The target is a beta-ketoacyl synthase from Cutibacterium avidum, possibly just one domain: MVMTVRARGSKASWKVLAGDQIIGRLDRWITARGMRFYSAIAYHPTTGTPIRLEASSDMSERIELILRAWHDPESYTPHSPW

The starting design is a 69-residue minibinder: DVEVKDKDDPEQDFEFTISDDGVSVKVDGRPVKVIRESPDRFRGEFIIDDEPATIRVIVKNGILAFSVN

Predicted complex (target, then binder):
Amino acid sequence: MVMTVRARGSKASWKVLAGDQIIGRLDRWITARGMRFYSAIAYHPTTGTPIRLEASSDMSERIELILRAWHDPESYTPHSPW
Amino acid sequence: DVEVKDKDDPEQDFEFTISDDGVSVKVDGRPVKVIRESPDRFRGEFIIDDEPATIRVIVKNGILAFSVN
């Protein structure tokens, strides 16, 4: 069985900055039905270790979580496979 | 205070062919070599305007999703 899906898209990866400091990153995902959601990574402020955050359709919420993790990284653990 | 560095890249046409053997990808009609990283995940590398790009595809629970970075 073969199925073909067509979609439009573009590069959709963003750095999240606080001043000149890169504090995280976002990637946009698009489903075959055209739904968009965002995976998010916050960087640990001391070690630089990526902290993967849960994906969501709300981009602004993901940005806020990146900022919260930047200021309180000990409160976050990886919990998203994305 | 907090800033997202926006990317306004031109859009491309993507075509995904899903079969029992995996997924194949075309970008603006050009085939992209795709490797299977896991049962549900695939990755391909291609060039947009002389710059490298990566496409990631997930096919799971009857849903296809993709991301270009």

The site is mostly beta strand. The binder pairs its backbone with the target's along Met3 to Gly9, at Lys15 and Leu17, and at Ile30 and Ala32. It also meets the target's Lys11 loop and the helix carrying Ile63. All structures and binding outcomes here are computed, not measured. Each variant is made from, and compared with, the best design so far, called the incumbent.

## Variant 1

What does D1Y/V4F/D13V do to the starting design?

Prediction: It ranks about the same and is not kept. Binder Tyr1 gains a backbone hydrogen bond with target Leu17, and binder Phe4 stays against target Trp14 while exchanging Ile63 for Met59. The salt bridges to target Arg8 and the backbone bond to target Lys15 disappear, so gains and losses may cancel.

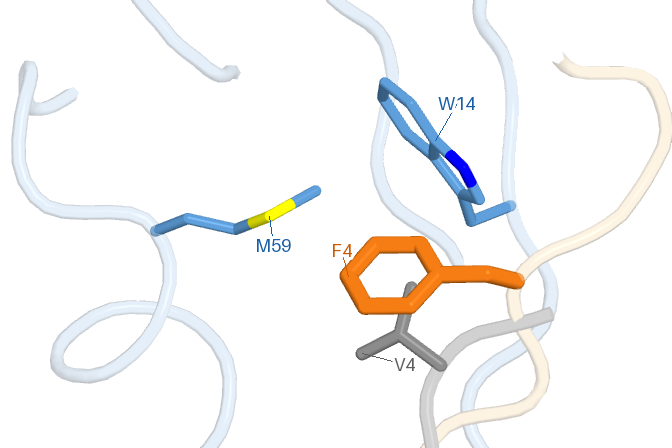
V4F near target Trp14 and Met59, with the old binder laid onto the new pose, the old side chain gray, the new orange and target residues blue. These views use one predicted model apiece and draw its polar contacts as dashes; only those that persist from model to model count as bonds in the text.

## Variant 2

How does D1Y/E3P/F16N fare?

Prediction: It ranks lower, and its placement on the target is uncertain. Binder Glu3 had paired with the backbone of target Leu17, and binder Phe16 had rested on target Val5. Proline lacks a backbone NH and asparagine is a poor partner for valine, so either could contribute.

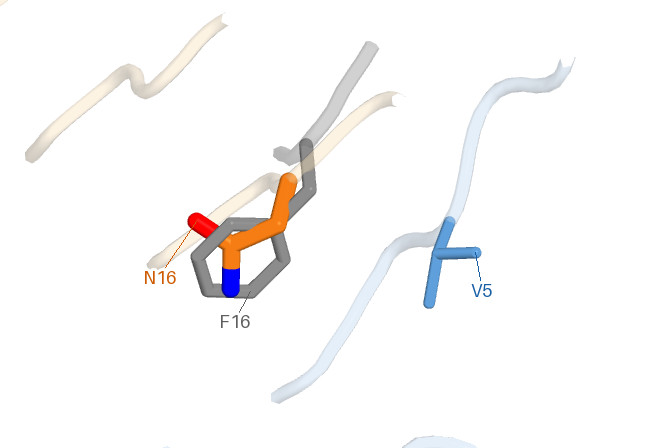
F16N beside target Val5, with the variant laid onto the earlier pose.

## Variant 3

What follows from K5V/A65E?

Prediction: Predicted affinity falls sharply, and no reliable pose emerges. Binder Lys5 had bonded to target Lys15 through its backbone, which valine could also do. Binder Ala65 had fitted against target Thr31 and Phe37, where a larger, charged glutamate may be hard to accommodate.

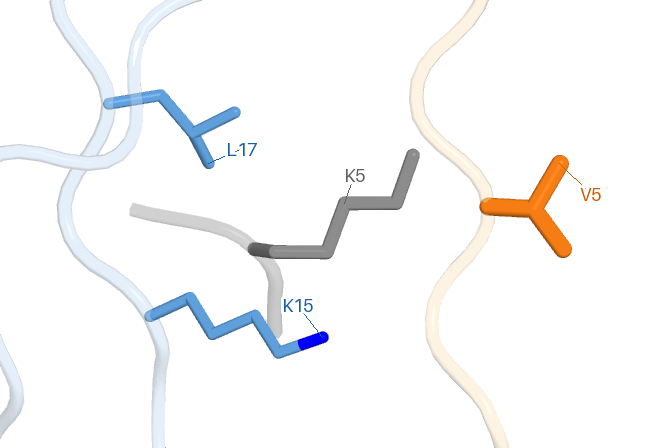
K5V near target Lys15 and Leu17, overlaid on the earlier pose.

## Variant 4

Where does F16V/A53D/A65E rank?

Prediction: Far lower, without a dependable pose. In the binder, Val16 offers target Val5 less surface, and Asp53 adds charge where alanine only grazed target Lys11. The recurrence of A65E adds to the suspicion that glutamate fits poorly by target Phe37, though neither variant isolates it.

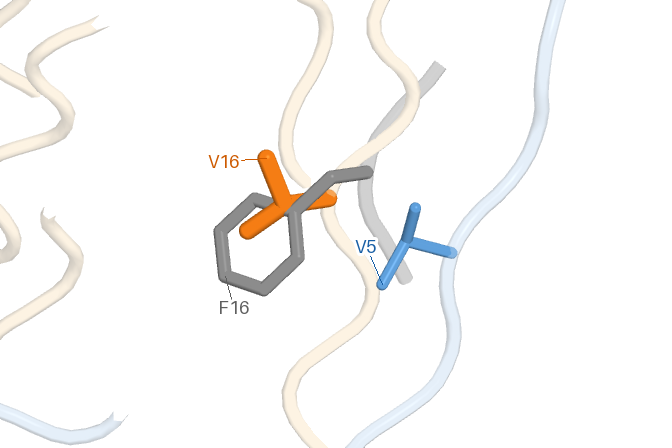
F16V beside target Val5, overlaid on the earlier pose.

## Variant 5

What happens with K5F/D6N/S67P?

Prediction: This is a much poorer predicted binder, and its position is unresolved. Binder Asp6 had hydrogen bonded to target Trp14, while binder Ser67 had bonded to the backbone of target Arg28 and lain against Trp29. Proline removes that hydroxyl and may distort the strand, but the loop edits could also matter.

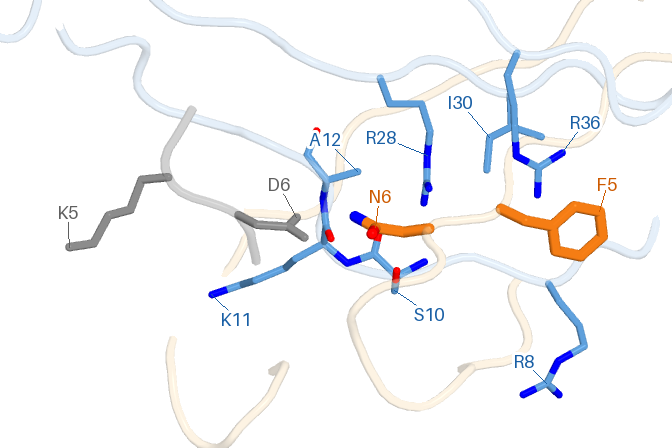
K5F/D6N overlaid on the earlier pose, with target residues including Arg8, Lys11 and Arg28.

## Variant 6

How does K5D/I18M/N69R compare?

Prediction: It ranks higher and becomes the incumbent. Binder Asp5 makes a backbone hydrogen bond to target Trp14 in place of the one with Lys15. The longer binder Met18 keeps its backbone pairing and adds packing against target Met3 and Val5, although binder Phe16 loses its own packing there. Binder Arg69 stays against target Ser13, gives up a hydrogen bond to target Asp27 and approaches the like-charged Arg25. No single edit can be credited.

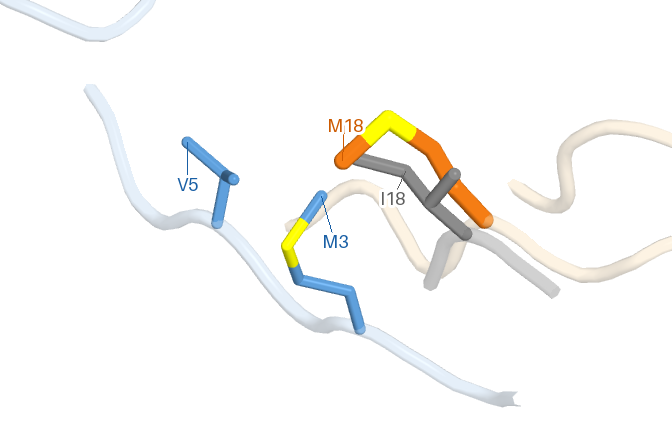
I18M with target Met3 and Val5.

## Variant 7

What does P10H/F16W do?

Prediction: Predicted affinity falls steeply, leaving no trustworthy pose. Tryptophan may be too bulky at binder position 16, which pairs with target Val5. Binder Pro10 had only brushed target Gly9 and Ser10, but its rigidity may have shaped the loop.

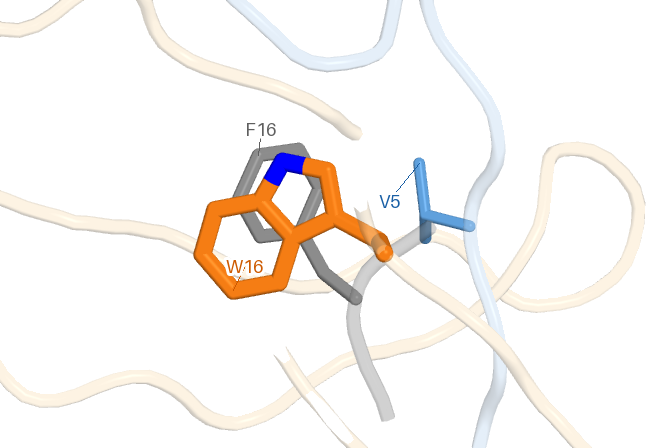
F16W beside target Val5, overlaid on the earlier pose.

## Variant 8

How does R43V/A53L/R69S turn out?

Prediction: It ranks far lower and cannot be placed with confidence. Binder Arg43 had no consistent target contact, Ala53 scarcely reached target Lys11, and Arg69 leaned on target Ser13. These modest contacts do not explain so large a drop.

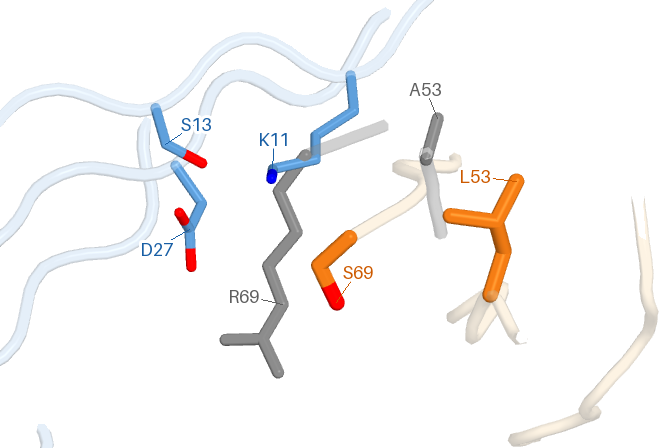
A53L/R69S with target Lys11, Ser13 and Asp27.

## Variant 9

What comes of M18I/S67N/R69Q?

Prediction: Predicted affinity holds about level, and the incumbent stays. Binder Asn67 keeps the hydrogen bond to the backbone of target Arg28 and adds one to Ala12, suggesting that a small polar side chain suits this spot. Meanwhile, binder Ile18 loses the packing on target Met3 and Val5, and binder Gln69 hardly reaches the target.

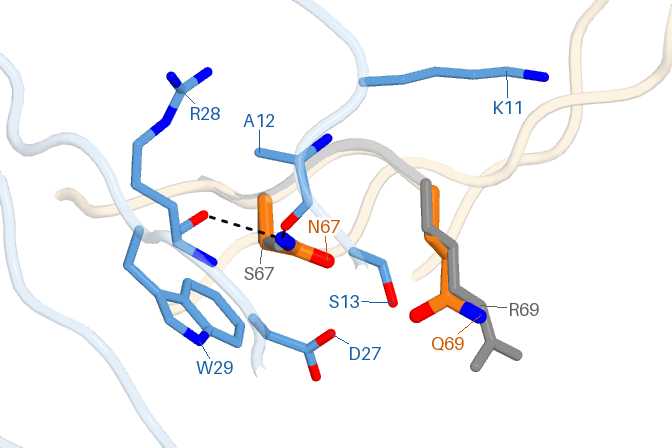
S67N/R69Q with target residues including Ala12, Asp27, Arg28 and Trp29.

## Variant 10

What does A53S do alone?

Prediction: The rank is essentially unchanged, and the edit is not kept. Serine, like alanine, only skims target Lys11, although binder Ile48 loses its packing on that lysine. A small polar side chain appears tolerable here.

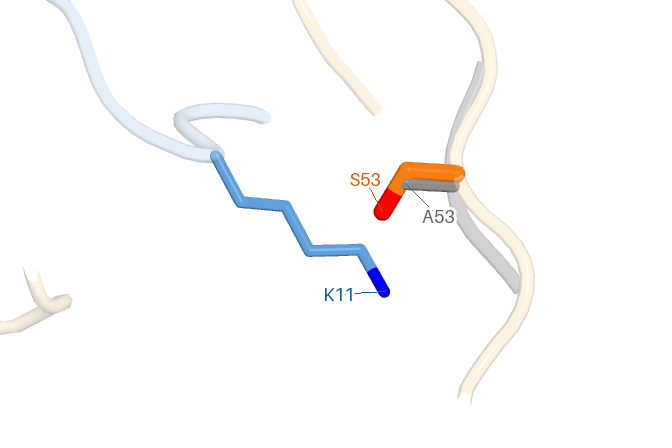
A53S beside target Lys11.

## Variant 11

Where does E15W/S67I land?

Prediction: It is a far poorer predicted binder, with no settled pose. Binder Glu15 had lain across target Thr4 and Arg6, forming a salt bridge with the arginine that tryptophan cannot make. Binder Ile67 likewise lacks a polar side chain for the backbone of target Arg28. Either loss could be responsible.

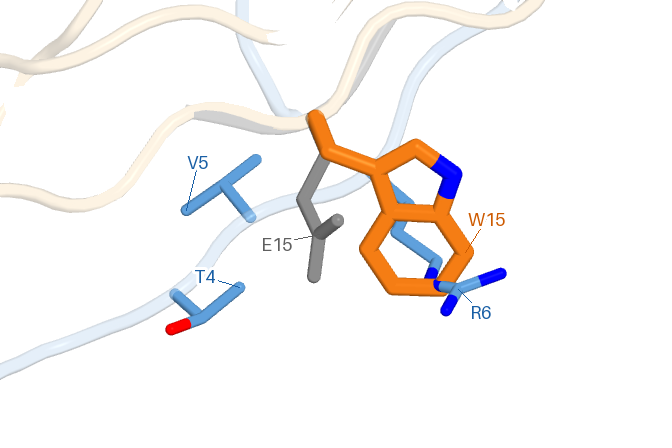
E15W near target Thr4, Val5 and Arg6, overlaid on the earlier pose.

## Variant 12

How does F14L/L64K fare?

Prediction: It ranks much lower, and the arrangement of the complex is uncertain. Binder Phe14 had paired with target Ala7 and covered Gly9, while binder Leu64 had paired with target Ala32. A flat ring may cover glycine better than leucine does, though the new charge at binder position 64 could also be at fault.

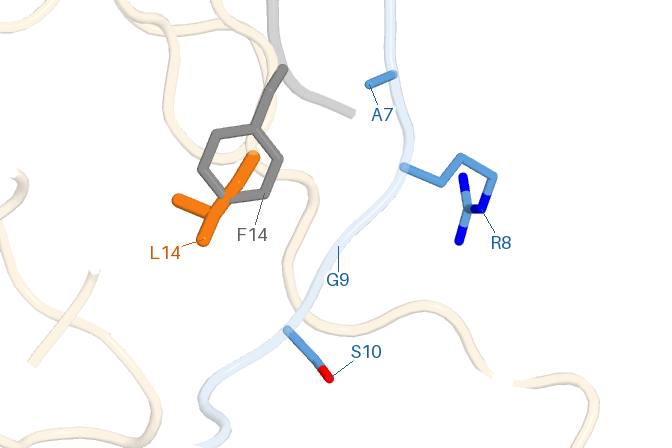
F14L near target Ala7 to Ser10, overlaid on the earlier pose.

## Variant 13

What is the effect of D1S/F14Y?

Prediction: Predicted affinity rises, and both edits carry forward. Binder Tyr14 preserves the backbone bond with target Ala7 and the aromatic cover over Gly9. Binder Ser1, like the aspartate, only brushes target Leu17 to Gly19. These unchanged contacts leave the gain unexplained.

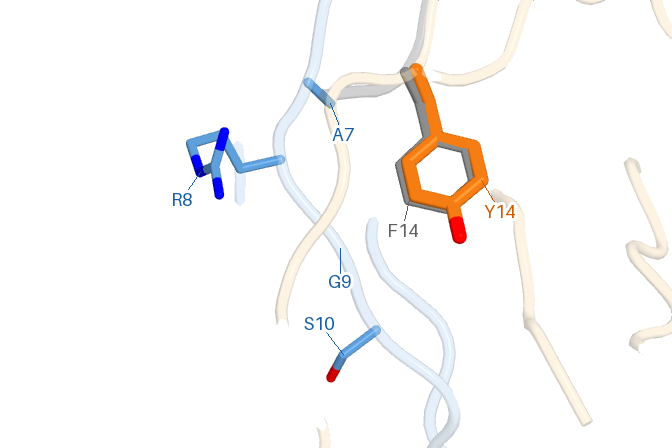
F14Y with target Ala7 to Ser10.

## Variant 14

What happens with Q12N?

Prediction: The variant ranks lower. Binder Asn12 retains the backbone bond with target Gly9. Elsewhere, binder Val68 and Arg69 lose their packing on target Ser10 and Ser13 respectively, while binder Ser1 gains a backbone bond with target Gly19. The shorter side chain may subtly change how the binder sits.

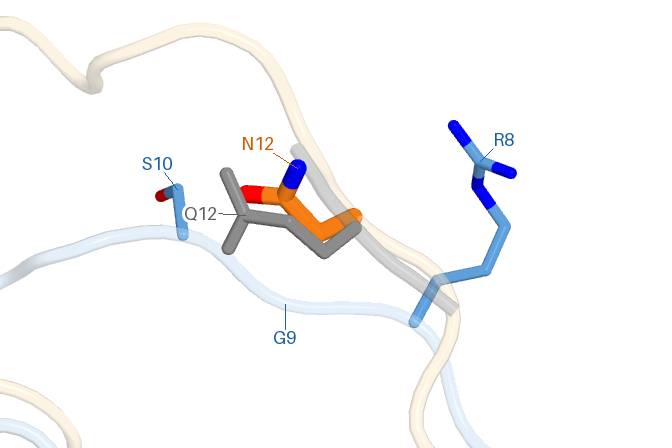
Q12N with target Arg8, Gly9 and Ser10.

## Variant 15

How does R69S compare on its own?

Prediction: It is a comparable predicted binder, so the incumbent stands. In that design, binder Arg69 packs against and hydrogen bonds to target Ser13 and forms a salt bridge with Asp27, but lies near the target's positive Arg25. Serine makes little contact, perhaps shedding attraction and repulsion together. This suggests that the drop in variant 8 owes more to R43V or A53L.

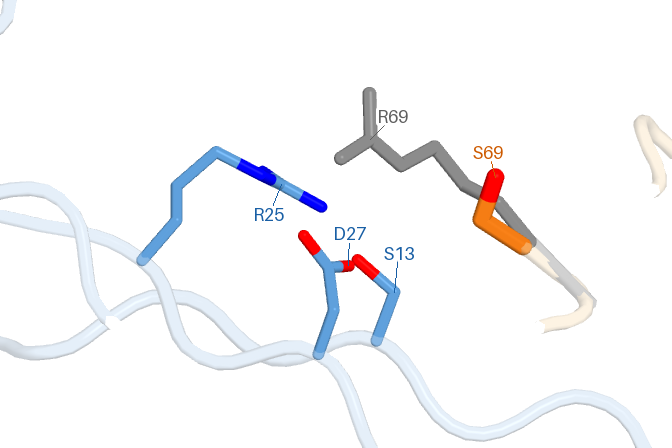
R69S with target Ser13, Arg25 and Asp27.

## Variant 16

Where does V4P/E11D/M18I rank?

Prediction: Higher, making it the new incumbent. Binder Pro4 stays on target Trp14 but leaves Ile63, and binder Asp11 keeps the salt bridge with target Arg8. Binder Ile18 retains only its backbone bond with target Met3.

Along the binder's first strand, Ser1 and Glu3 gain backbone bonds with target Leu17 and Lys15 respectively, and Val2 trades target Leu67 for Trp14. Proline may encourage this strand pairing, although its effect is not isolated.

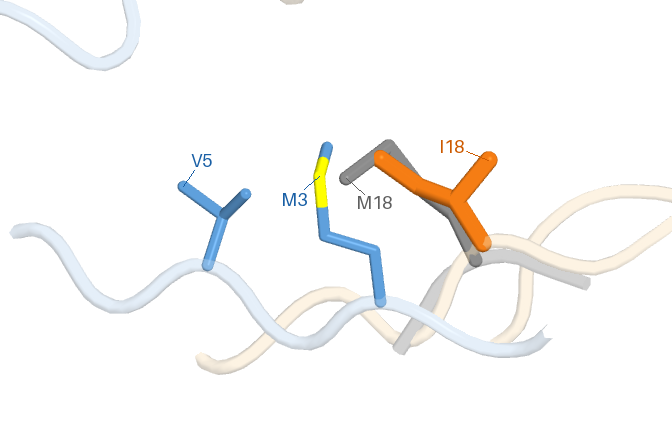
M18I with target Met3 and Val5.

## Variant 17

What does D9A do?

Prediction: It gives a better predicted binder and is kept. Binder Asp9 had touched target Ser10 and Lys11 and hydrogen bonded to the lysine's backbone, whereas alanine only rests against Lys11. The contacts do not explain the gain, though removing a charge from the binder's acidic loop might ease internal repulsion.

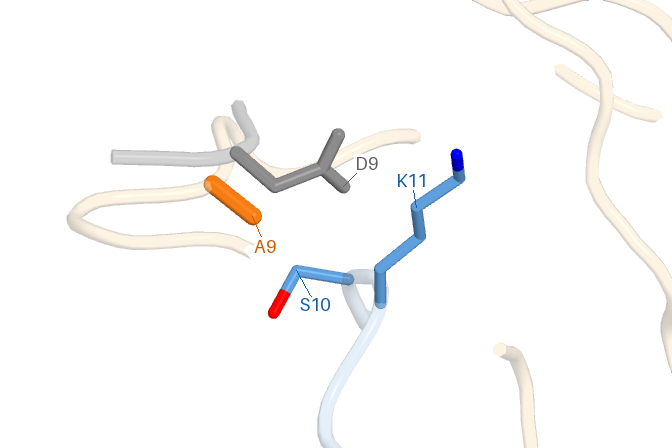
D9A with target Ser10 and Lys11.

## What does this target want from a binder?

Variant 17 is the overall best, carrying D1S/V4P/K5D/D9A/E11D/F14Y/N69R. It ranks far higher than the start, and its predicted interface is confident.

Its sequence is: SVEPDDKDAPDQDYEFTISDDGVSVKVDGRPVKVIRESPDRFRGEFIIDDEPATIRVIVKNGILAFSVR

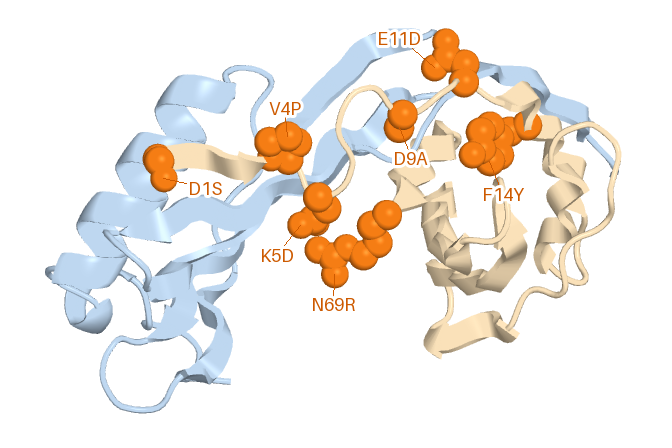
The whole final complex, with the target pale blue, the binder pale orange and side chains that differ from the start as orange spheres.

The predictions favor extensive backbone pairing. Binder Ser1, Glu3 and Asp5 pair with target Leu17, Lys15 and Ser13. Binder positions 12 to 18 follow target Gly9 back to Met3, and binder Leu64, Phe66 and Val68 pair with target Ala32, Ile30 and Ala12.

On these binder strands, they favor glutamine over asparagine at 12, an aromatic ring at 14 over target Gly9, and phenylalanine at 16 by target Val5. Alanine appears to suit 65 against target Phe37, and a small hydrogen bond donor suits 67.

The best design also meets the target's basic residues with acids: binder Asp5 with Lys15 and Arg25, Asp6 with Lys11, Asp11 and Asp13 with Arg8, and Glu15 with Arg6. Binder position 9 is an exception, ranking higher with alanine, while 18 and 69 appear more forgiving.

The predictions argue against charge at binder positions 64 and 65, proline or isoleucine at 67, leucine at 14, tryptophan at 15, and replacing Phe16. These warnings remain inferences, because each comes from variants carrying several edits.